# Reshaping a minibinder against a thioredoxin family protein

Our target is a thioredoxin family protein from Candidatus Coproplasma: MTDKIDDRICLVEIGGEACAGCHALMPEAREAAKKFKIPFYYFDAGEAEELVTKWQVSAVPSLYIVADGAPFASCRGYQPQEILEIWIENKLQEHSNVK

Our starting binder has 76 residues: QRLSRAQRRKAIGALDFFEENFSSSSSPSNLRALARVYRFVERILGDDGGADASRRTVDELRRRFRRIYDRLRRAA

The predicted pose of the binder on its target:
């Protein structure tokens, strides 16, 4: 389930089956990640209990930008693709500058 | 034409998202991100512009943008 997350930068959505906002966010987040050529993964909170505990997920939908298996940025709720692109670019630059 | 409730919520939501999810630092990256978010807001507002109600909404969002910008600049 999570082994690909450990190897590189990726975008992860934690959502749920009965969550319309989660399903509305999914295509927006997938396209935003595609612009930066990072993988996008979607996990149901009920199927990813280890991640939910580890990342202290408090709401769905939520998005995480992950490097080396640990999230360095997160946000909650629906946002359109263009806003997510701005956010991802900003967080990638911040992550690069700190390291 | 008038702003739909959905368009108004989208514009307000973009500024909310910026304040909630970007750092409070005055870095060039954060200032560029704010400018890009506000251009997104302006495009939404411009699609339905022309009415007095739309102008009031634009003015409110411009004032909000200015407050955010001033706050980031002062954080330097």
């Amino acid at each position: 389930m999570t082994d690909k997350i450990d190897d590189r930068i990726c975008l992860v959505e934690i959502g749920g089956e009965a969550c319309a906002g989660c399903h509305a966010l999914m295509p927006e987040a997938r396209e935003a990640a595609k612009k930066f050529k990072i993988p996008f993964y979607y996990f149901d909170a009920g199927e990813a209990e280890e991640l939910v505990t580890k990342w202290q997920v408090s709401a769905v939908p939520s998005l995480y930008i992950v490097a080396d298996g640990a999230p360095f940025a997160s946000c909650r709720g629906y946002q359109p693709q263009e806003i997510l692109e701005i956010w991802i670019e900003n967080k990638l630059q911040e992550h690069s500058n700190v390291k | 034409q008038r702003l739909s409730r959905a368009q108004r919520r989208k514009a307000i939501g973009a500024l909310d998202f910026f304040e909630e999810n970007f750092s409070s630092s005055s870095s060039p990256s954060n200032l560029r991100a704010l400018a890009r978010v506000y251009r997104f807001v302006e495009r939404i507002l411009g699609d339905d512009g022309g009415a007095d109600a739309s102008r009031r909404t634009v003015d409110e969002l411009r004032r909000r943008f200015r407050r955010i910008y001033d706050r980031l600049r002062r954080a330097a």

The site centres on a target helix and the strand and loop before it. There, Cys75, Pro80, Ile83, Ile86 and Trp87 form a hydrophobic patch, bordered by the amides of Gln79, Asn90 and Gln93 and the acids Glu82, Glu89 and Glu94. The binder covers it with its first two helices and their connecting loop.

Every structure and outcome we discuss is a model prediction, and experiments might show something different.

## Phe17 to His, Phe22 to Met, Asn30 to Thr, Phe40 to Ile

We begin with three binder rings. Phe17 lies against the target's Cys75, Gln79, Ile83 and Trp87, Phe22 against its Ile86, Trp87 and Asn90, and Phe40 against its Pro80, Glu82 and Ile83. Binder Asn30 hydrogen-bonds to target Asn90.

Computed binding goes down sharply from the start, and no reliable pose emerges. Changing all three rings probably uncovers too much of the patch.

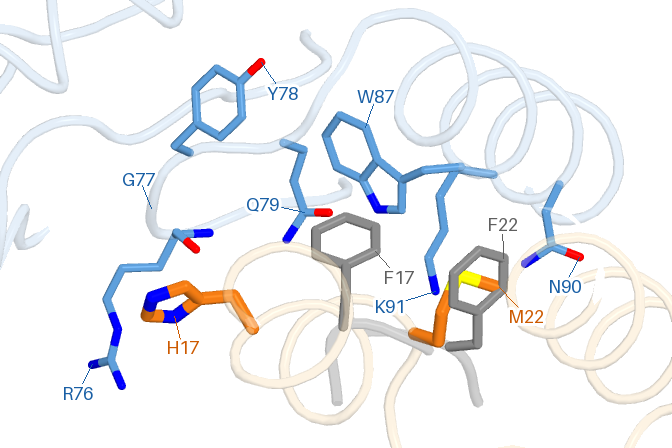
Phe17 to His and Phe22 to Met near target Gln79, Trp87 and Asn90, with old side chains gray, new ones orange and target residues blue. Only one of the repeated predictions is pictured each time, with dashes for its possible hydrogen bonds; some don't hold up in repeat predictions, and the text doesn't count them.

## Ser23 to His, Asn30 to Leu, Arg36 to Met, Phe40 to Trp

Ser23 and Asn30 hydrogen-bond to target Glu94 and Asn90. Arg36 rests on target Ile86 and pairs with Glu89, while Phe40 covers the patch's Pro80 end.

Again computed binding goes far down, with no dependable placement. Leucine and methionine cannot replace those polar bonds, and tryptophan may be too bulky.

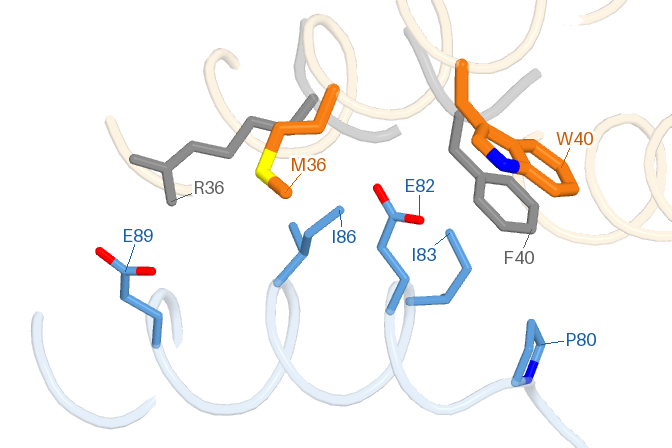
Phe40 to Trp and Arg36 to Met, laid onto the earlier pose beside target Pro80, Ile86 and Glu89.

## Phe17 to Gln, Asn30 to Gln, Arg32 to Tyr, Arg36 to Lys

Phe17 sits on the patch, while Asn30, Arg32 and Arg36, on the binder's second helix, bond to target Asn90, Gln93 and Glu89.

Computed binding goes down steeply, so the start remains the running best. The binder lies differently, and among the new residues only Lys36 even grazes the target, at Gln79. Trading a ring for a polar amide plausibly contributes.

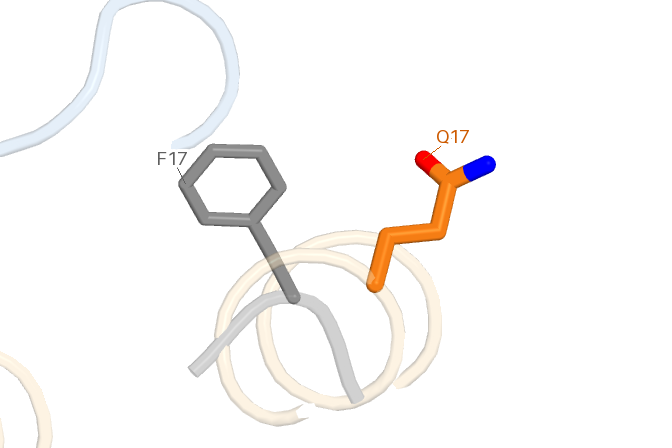
Phe17 to Gln, with the old binder laid onto the new pose and no target residue close enough to draw.

## Gly13 to Ser, Phe22 to Met, Ser25 to Arg, Ser29 to Glu

Gly13, on the first helix, only brushes target Gln79. In the loop, Phe22 lies on the patch and Ser25 has no lasting partner. Ser29 hydrogen-bonds to target Asn90 and Gln93.

Computed binding goes up, and we carry all four swaps forward. Ser13 hydrogen-bonds to target Gln79, including through backbone, Met22 keeps the ring's partners, and Arg25 forms a salt bridge with target Glu94. Glu29 makes a backbone hydrogen bond with the target's Asn90, leans on its Gln93 and bonds to its Asn97. Binder Val37 loses touch with target Ile83, but the added polar contacts probably outweigh that. No single swap can take the credit.

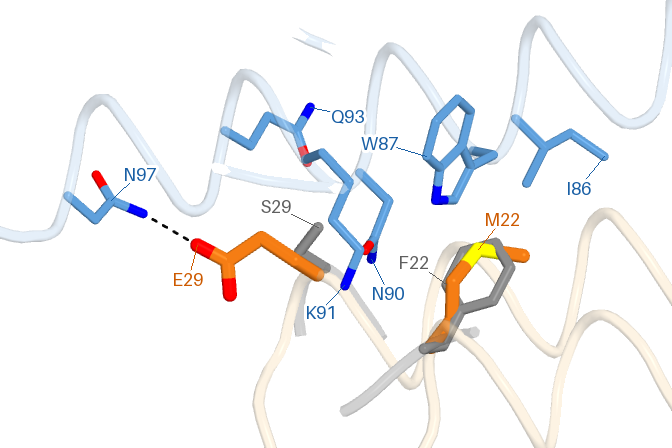
Phe22 to Met and Ser29 to Glu beside target Ile86, Trp87, Asn90, Gln93 and Asn97.

## Asn21 to Trp, Met22 to Tyr, Phe40 to Leu, Arg43 to Lys

Asn21 has a backbone hydrogen bond with target Lys91. Met22 and Phe40 cover opposite ends of the patch, and Arg43 pairs with target Glu82.

Against the new running best, computed binding goes down heavily and the pose becomes uncertain. Two large neighbouring rings may crowd one end while smaller side chains loosen the other.

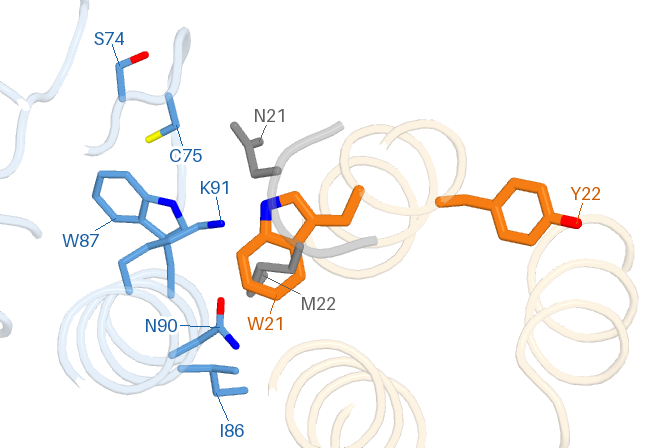
Asn21 to Trp and Met22 to Tyr near target Cys75, Trp87 and Lys91.

## Ser13 to Arg, Arg25 to Lys, Glu29 to Tyr, Phe40 to Met

Ser13, Arg25 and Glu29 hold the target's rim at Gln79, Glu94 and Asn97, and Phe40 touches its Ile83.

Computed binding goes down a long way, leaving no trustworthy pose. Lysine preserves the charge, but arginine and tyrosine may not fit where smaller polar groups make hydrogen bonds.

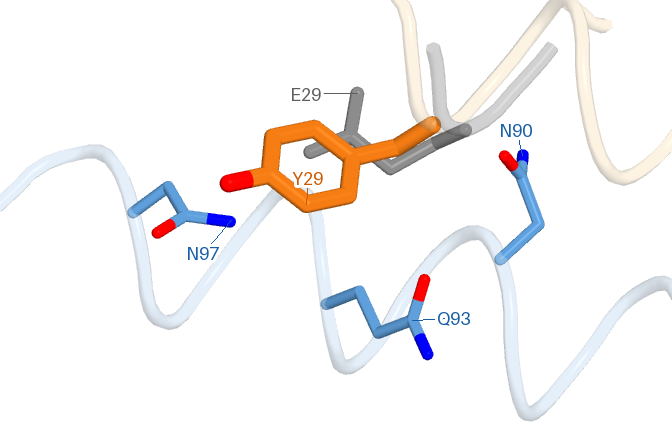
Glu29 to Tyr beside target Asn90, Gln93 and Asn97.

## Phe17 to Asp, Asn30 to Arg, Ala33 to Pro, Arg43 to His

Phe17 covers the patch, Asn30 and Ala33 both meet target Asn90, and Arg43 bridges to target Glu82.

Here computed binding goes down sharply, and the binder has no clear position. Chemistry suggests two causes: aspartate brings charge to a greasy surface, and proline tends to break a helix.

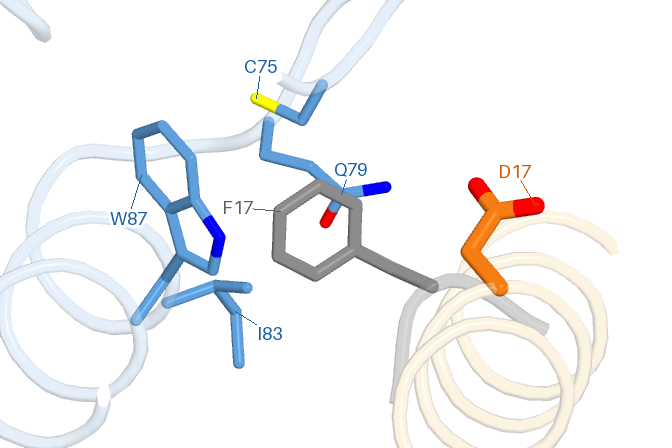
Phe17 to Asp, laid onto the earlier pose among target Cys75, Gln79, Ile83 and Trp87.

## Phe17 to His, Asn21 to Lys, Glu29 to Tyr, Ala33 to Ile

From the first helix, Phe17 and Asn21 reach target Trp87 and Lys91. From the second, Glu29 and Ala33 meet target Asn90.

Computed binding goes down. In an altered pose, His17 bonds to target Glu82, Lys21 skims target Glu28, Ile33 rests on target Tyr78, and Tyr29 has no stable partner. These contacts apparently fall short of the ones they replace.

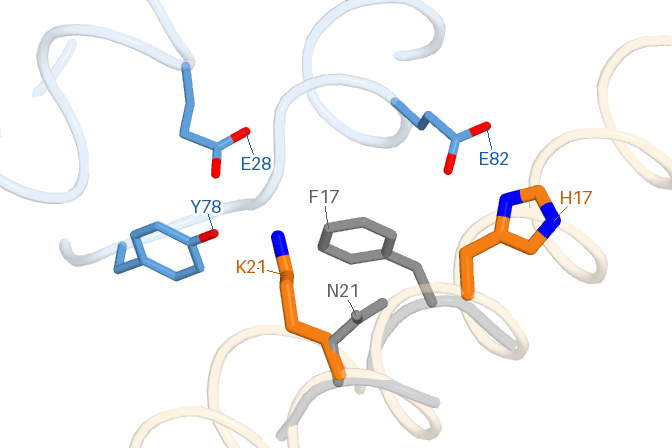
Phe17 to His and Asn21 to Lys near target Glu28, Tyr78 and Glu82, with the old binder laid onto the new pose.

## Lys10 to Ala, Ser24 to Ala, Ala35 to Arg, Asp48 to Ala

These binder positions are spread over the first helix, the loop and the second helix. None consistently touches the target.

Computed binding goes up, and all four swaps join the running best. The new residues make no lasting contacts either, although binder Val37 regains target Ile83. The contacts explain little here; perhaps the binder holds its shape better, or its more positive charge suits the acidic rim.

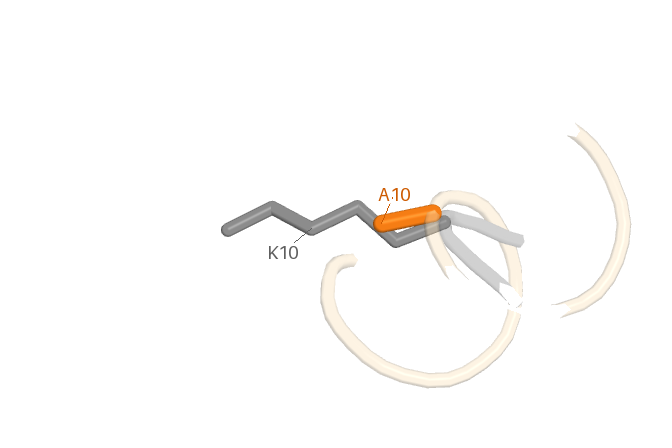
Lys10 to Ala, with no target residue near enough to draw.

## Met22 to Glu, Arg32 to Ser, Arg36 to Glu, Arg43 to Ile

Met22 lies on the patch. Arg32 and Arg36 now both pair with target Glu89, the latter despite the target's nearby Lys35, and Arg43 pairs with target Glu82.

Computed binding goes far down, without a convincing pose. The likely trouble is that three salt bridges disappear while new acids face a hydrophobic and acidic surface.

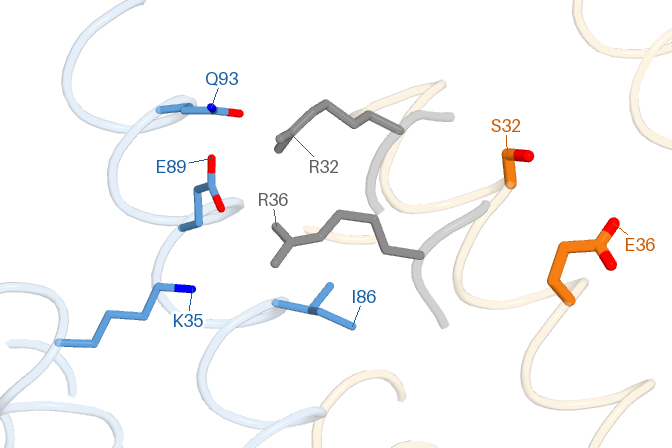
Arg36 to Glu and Arg32 to Ser, laid onto the earlier pose near target Lys35, Ile86 and Glu89.

## Met22 to Ser, Arg25 to Lys, Glu29 to Leu, Arg36 to Lys

Along the target helix, Met22 meets its Trp87, Arg25 its Glu94, Glu29 its Asn97 and Arg36 its Glu89.

Computed binding goes down steeply. The binder shifts, with Lys36 bridging to target Glu28 and Glu82, Leu29 just reaching that Glu82, and Ser22 and Lys25 left unpartnered. Serine is probably too small and polar to replace methionine.

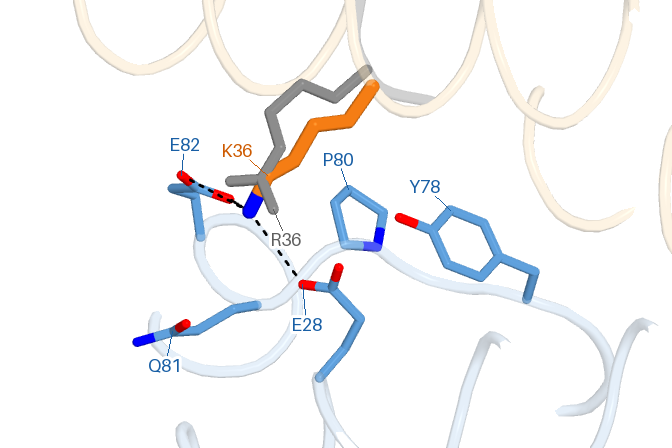
Arg36 to Lys near target Glu28, Pro80 and Glu82, with the old binder laid onto the new pose.

## Ser13 to Asn, Phe17 to Ser, Glu29 to Ala, Arg36 to Gln

Ser13 and Phe17 share target Gln79, while Glu29 and Arg36 bond to target Asn97 and Glu89.

Computed binding goes down by a wide margin, and the pose changes. Ser17 bonds to the backbone of target Arg76 and touches Gln79, Gln36 rests on target Pro80, and Asn13 and Ala29 make only glancing contact. A hydrogen bond seems a poor substitute for the ring.

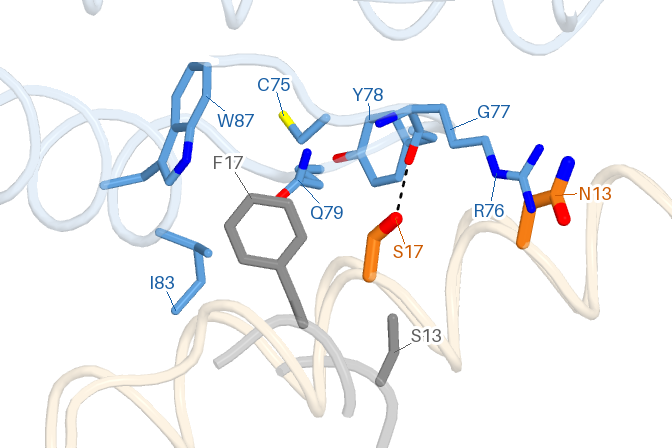
Phe17 to Ser and Ser13 to Asn near target Arg76, Gly77 and Gln79.

## Arg25 to Leu, Glu29 to Ala, Ser54 to Val, Ile68 to His

Arg25 and Glu29 hold target Glu94 and Asn97. Ser54 and Ile68, in the binder's third helix, lie outside the interface.

Computed binding goes down sharply. Leu25 finds no partner, Ala29 scarcely reaches target Gln93, and the binder also loses Ser13's backbone bond and Ala33's contact. This suggests the rim helps seat the binder, though the third-helix swaps could also disturb its fold.

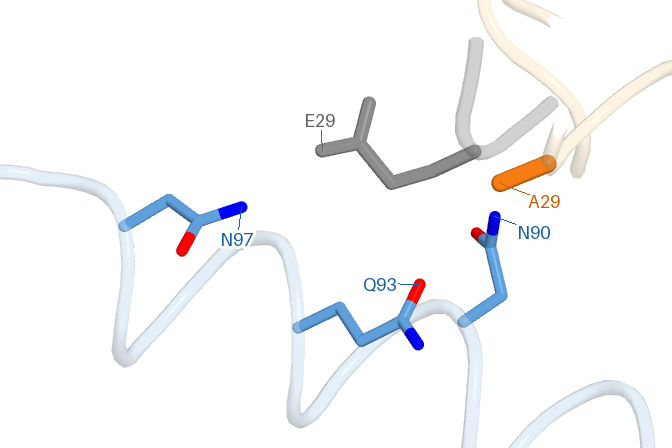
Glu29 to Ala beside target Asn90, Gln93 and Asn97.

## Met22 to Phe, Glu29 to Ala, Asn30 to Ala, Arg36 to Lys

Met22, Glu29 and Asn30 gather around target Asn90, and Arg36 spans target Ile86 and Glu89.

This time computed binding goes down. Phe22 and Lys36 keep their predecessors' partners, and binder Asn21 gains target Cys75, but both alanines merely brush the surface. The missing hydrogen bonds are the likeliest cost.

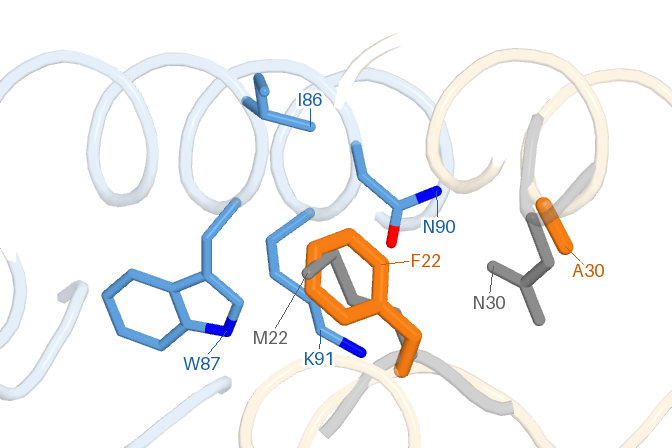
Met22 to Phe and Asn30 to Ala near target Ile86, Trp87 and Asn90.

## Ser13 to Gly, Phe17 to Met, Ser27 to Thr, Glu29 to Ala

Ser13 bonds to target Gln79, Phe17 covers the patch and Glu29 reaches target Asn97. The loop's Ser27 has no regular contact.

Computed binding goes down heavily, even though Met17 touches everything the ring did. Gly13 keeps only the backbone bond, Ala29 loses its hydrogen bonds, and binder Val37 slips off target Ile83. Several small losses may be adding up.

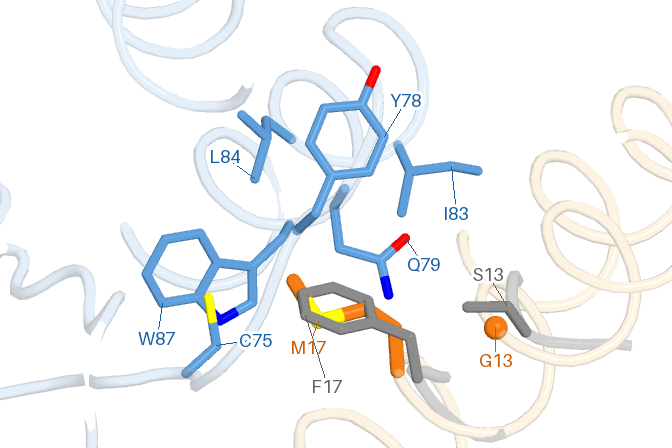
Phe17 to Met and Ser13 to Gly among target Cys75, Gln79, Ile83 and Trp87.

## Ser13 to Thr, Phe17 to Ile, Glu29 to Ser, Arg43 to Pro

Ser13 and Phe17 meet target Gln79, while Glu29 and Arg43 tie the second helix to target Asn97 and Glu82.

Computed binding goes far down, and no pose is credible. Threonine, isoleucine and especially proline can be awkward in helices, so both binding helices may suffer.

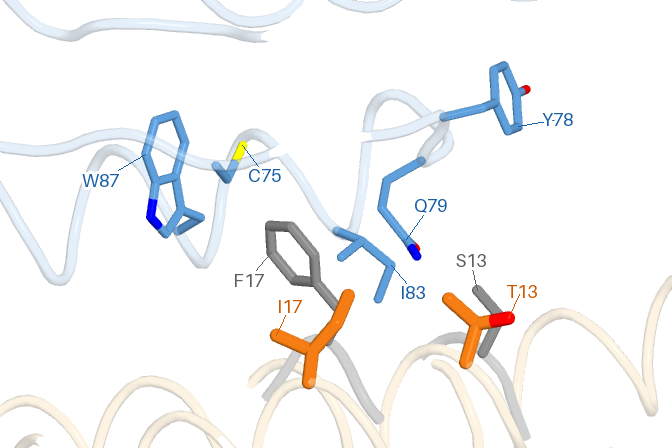
Phe17 to Ile and Ser13 to Thr, laid onto the earlier pose near target Gln79, Ile83 and Trp87.

## What this target wants

The overall best design combines Gly13 to Ser, Phe22 to Met, Ser25 to Arg and Ser29 to Glu with Lys10 to Ala, Ser24 to Ala, Ala35 to Arg and Asp48 to Ala. Its computed binding is up from the start, and its interface is confidently predicted.

Here is its sequence: QRLSRAQRRAAISALDFFEENMSARSSPENLRALRRVYRFVERILGDAGGADASRRTVDELRRRFRRIYDRLRRAA

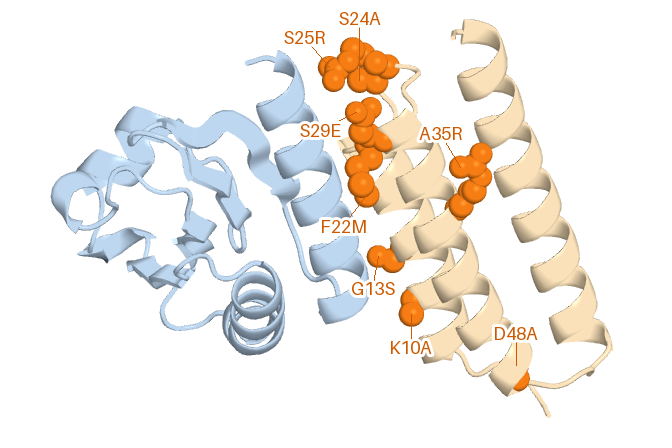
The final complex, with the target pale blue, the binder pale orange and side chains that differ from the start as orange spheres.

The predictions favor a hydrophobic centre on the binder: phenylalanines at 17 and 40 and methionine, or possibly phenylalanine, at 22, supported by Ala14 and Val37. Together these cover target Ile83, Ile86 and Trp87.

Around that centre, they favor hydrogen bonds from Ser13 to target Gln79, from Asn30 to target Asn90, and from Glu29 to target Asn90 and Asn97. Binder arginines at 25, 32, 36 and 43 answer the target's Glu94, Glu89 and Glu82.

They disfavor designs that put polar groups on the patch, trim position 29 to alanine, strip away those arginines or place proline in the second helix. Because swaps always come in groups, each of these preferences remains an inference.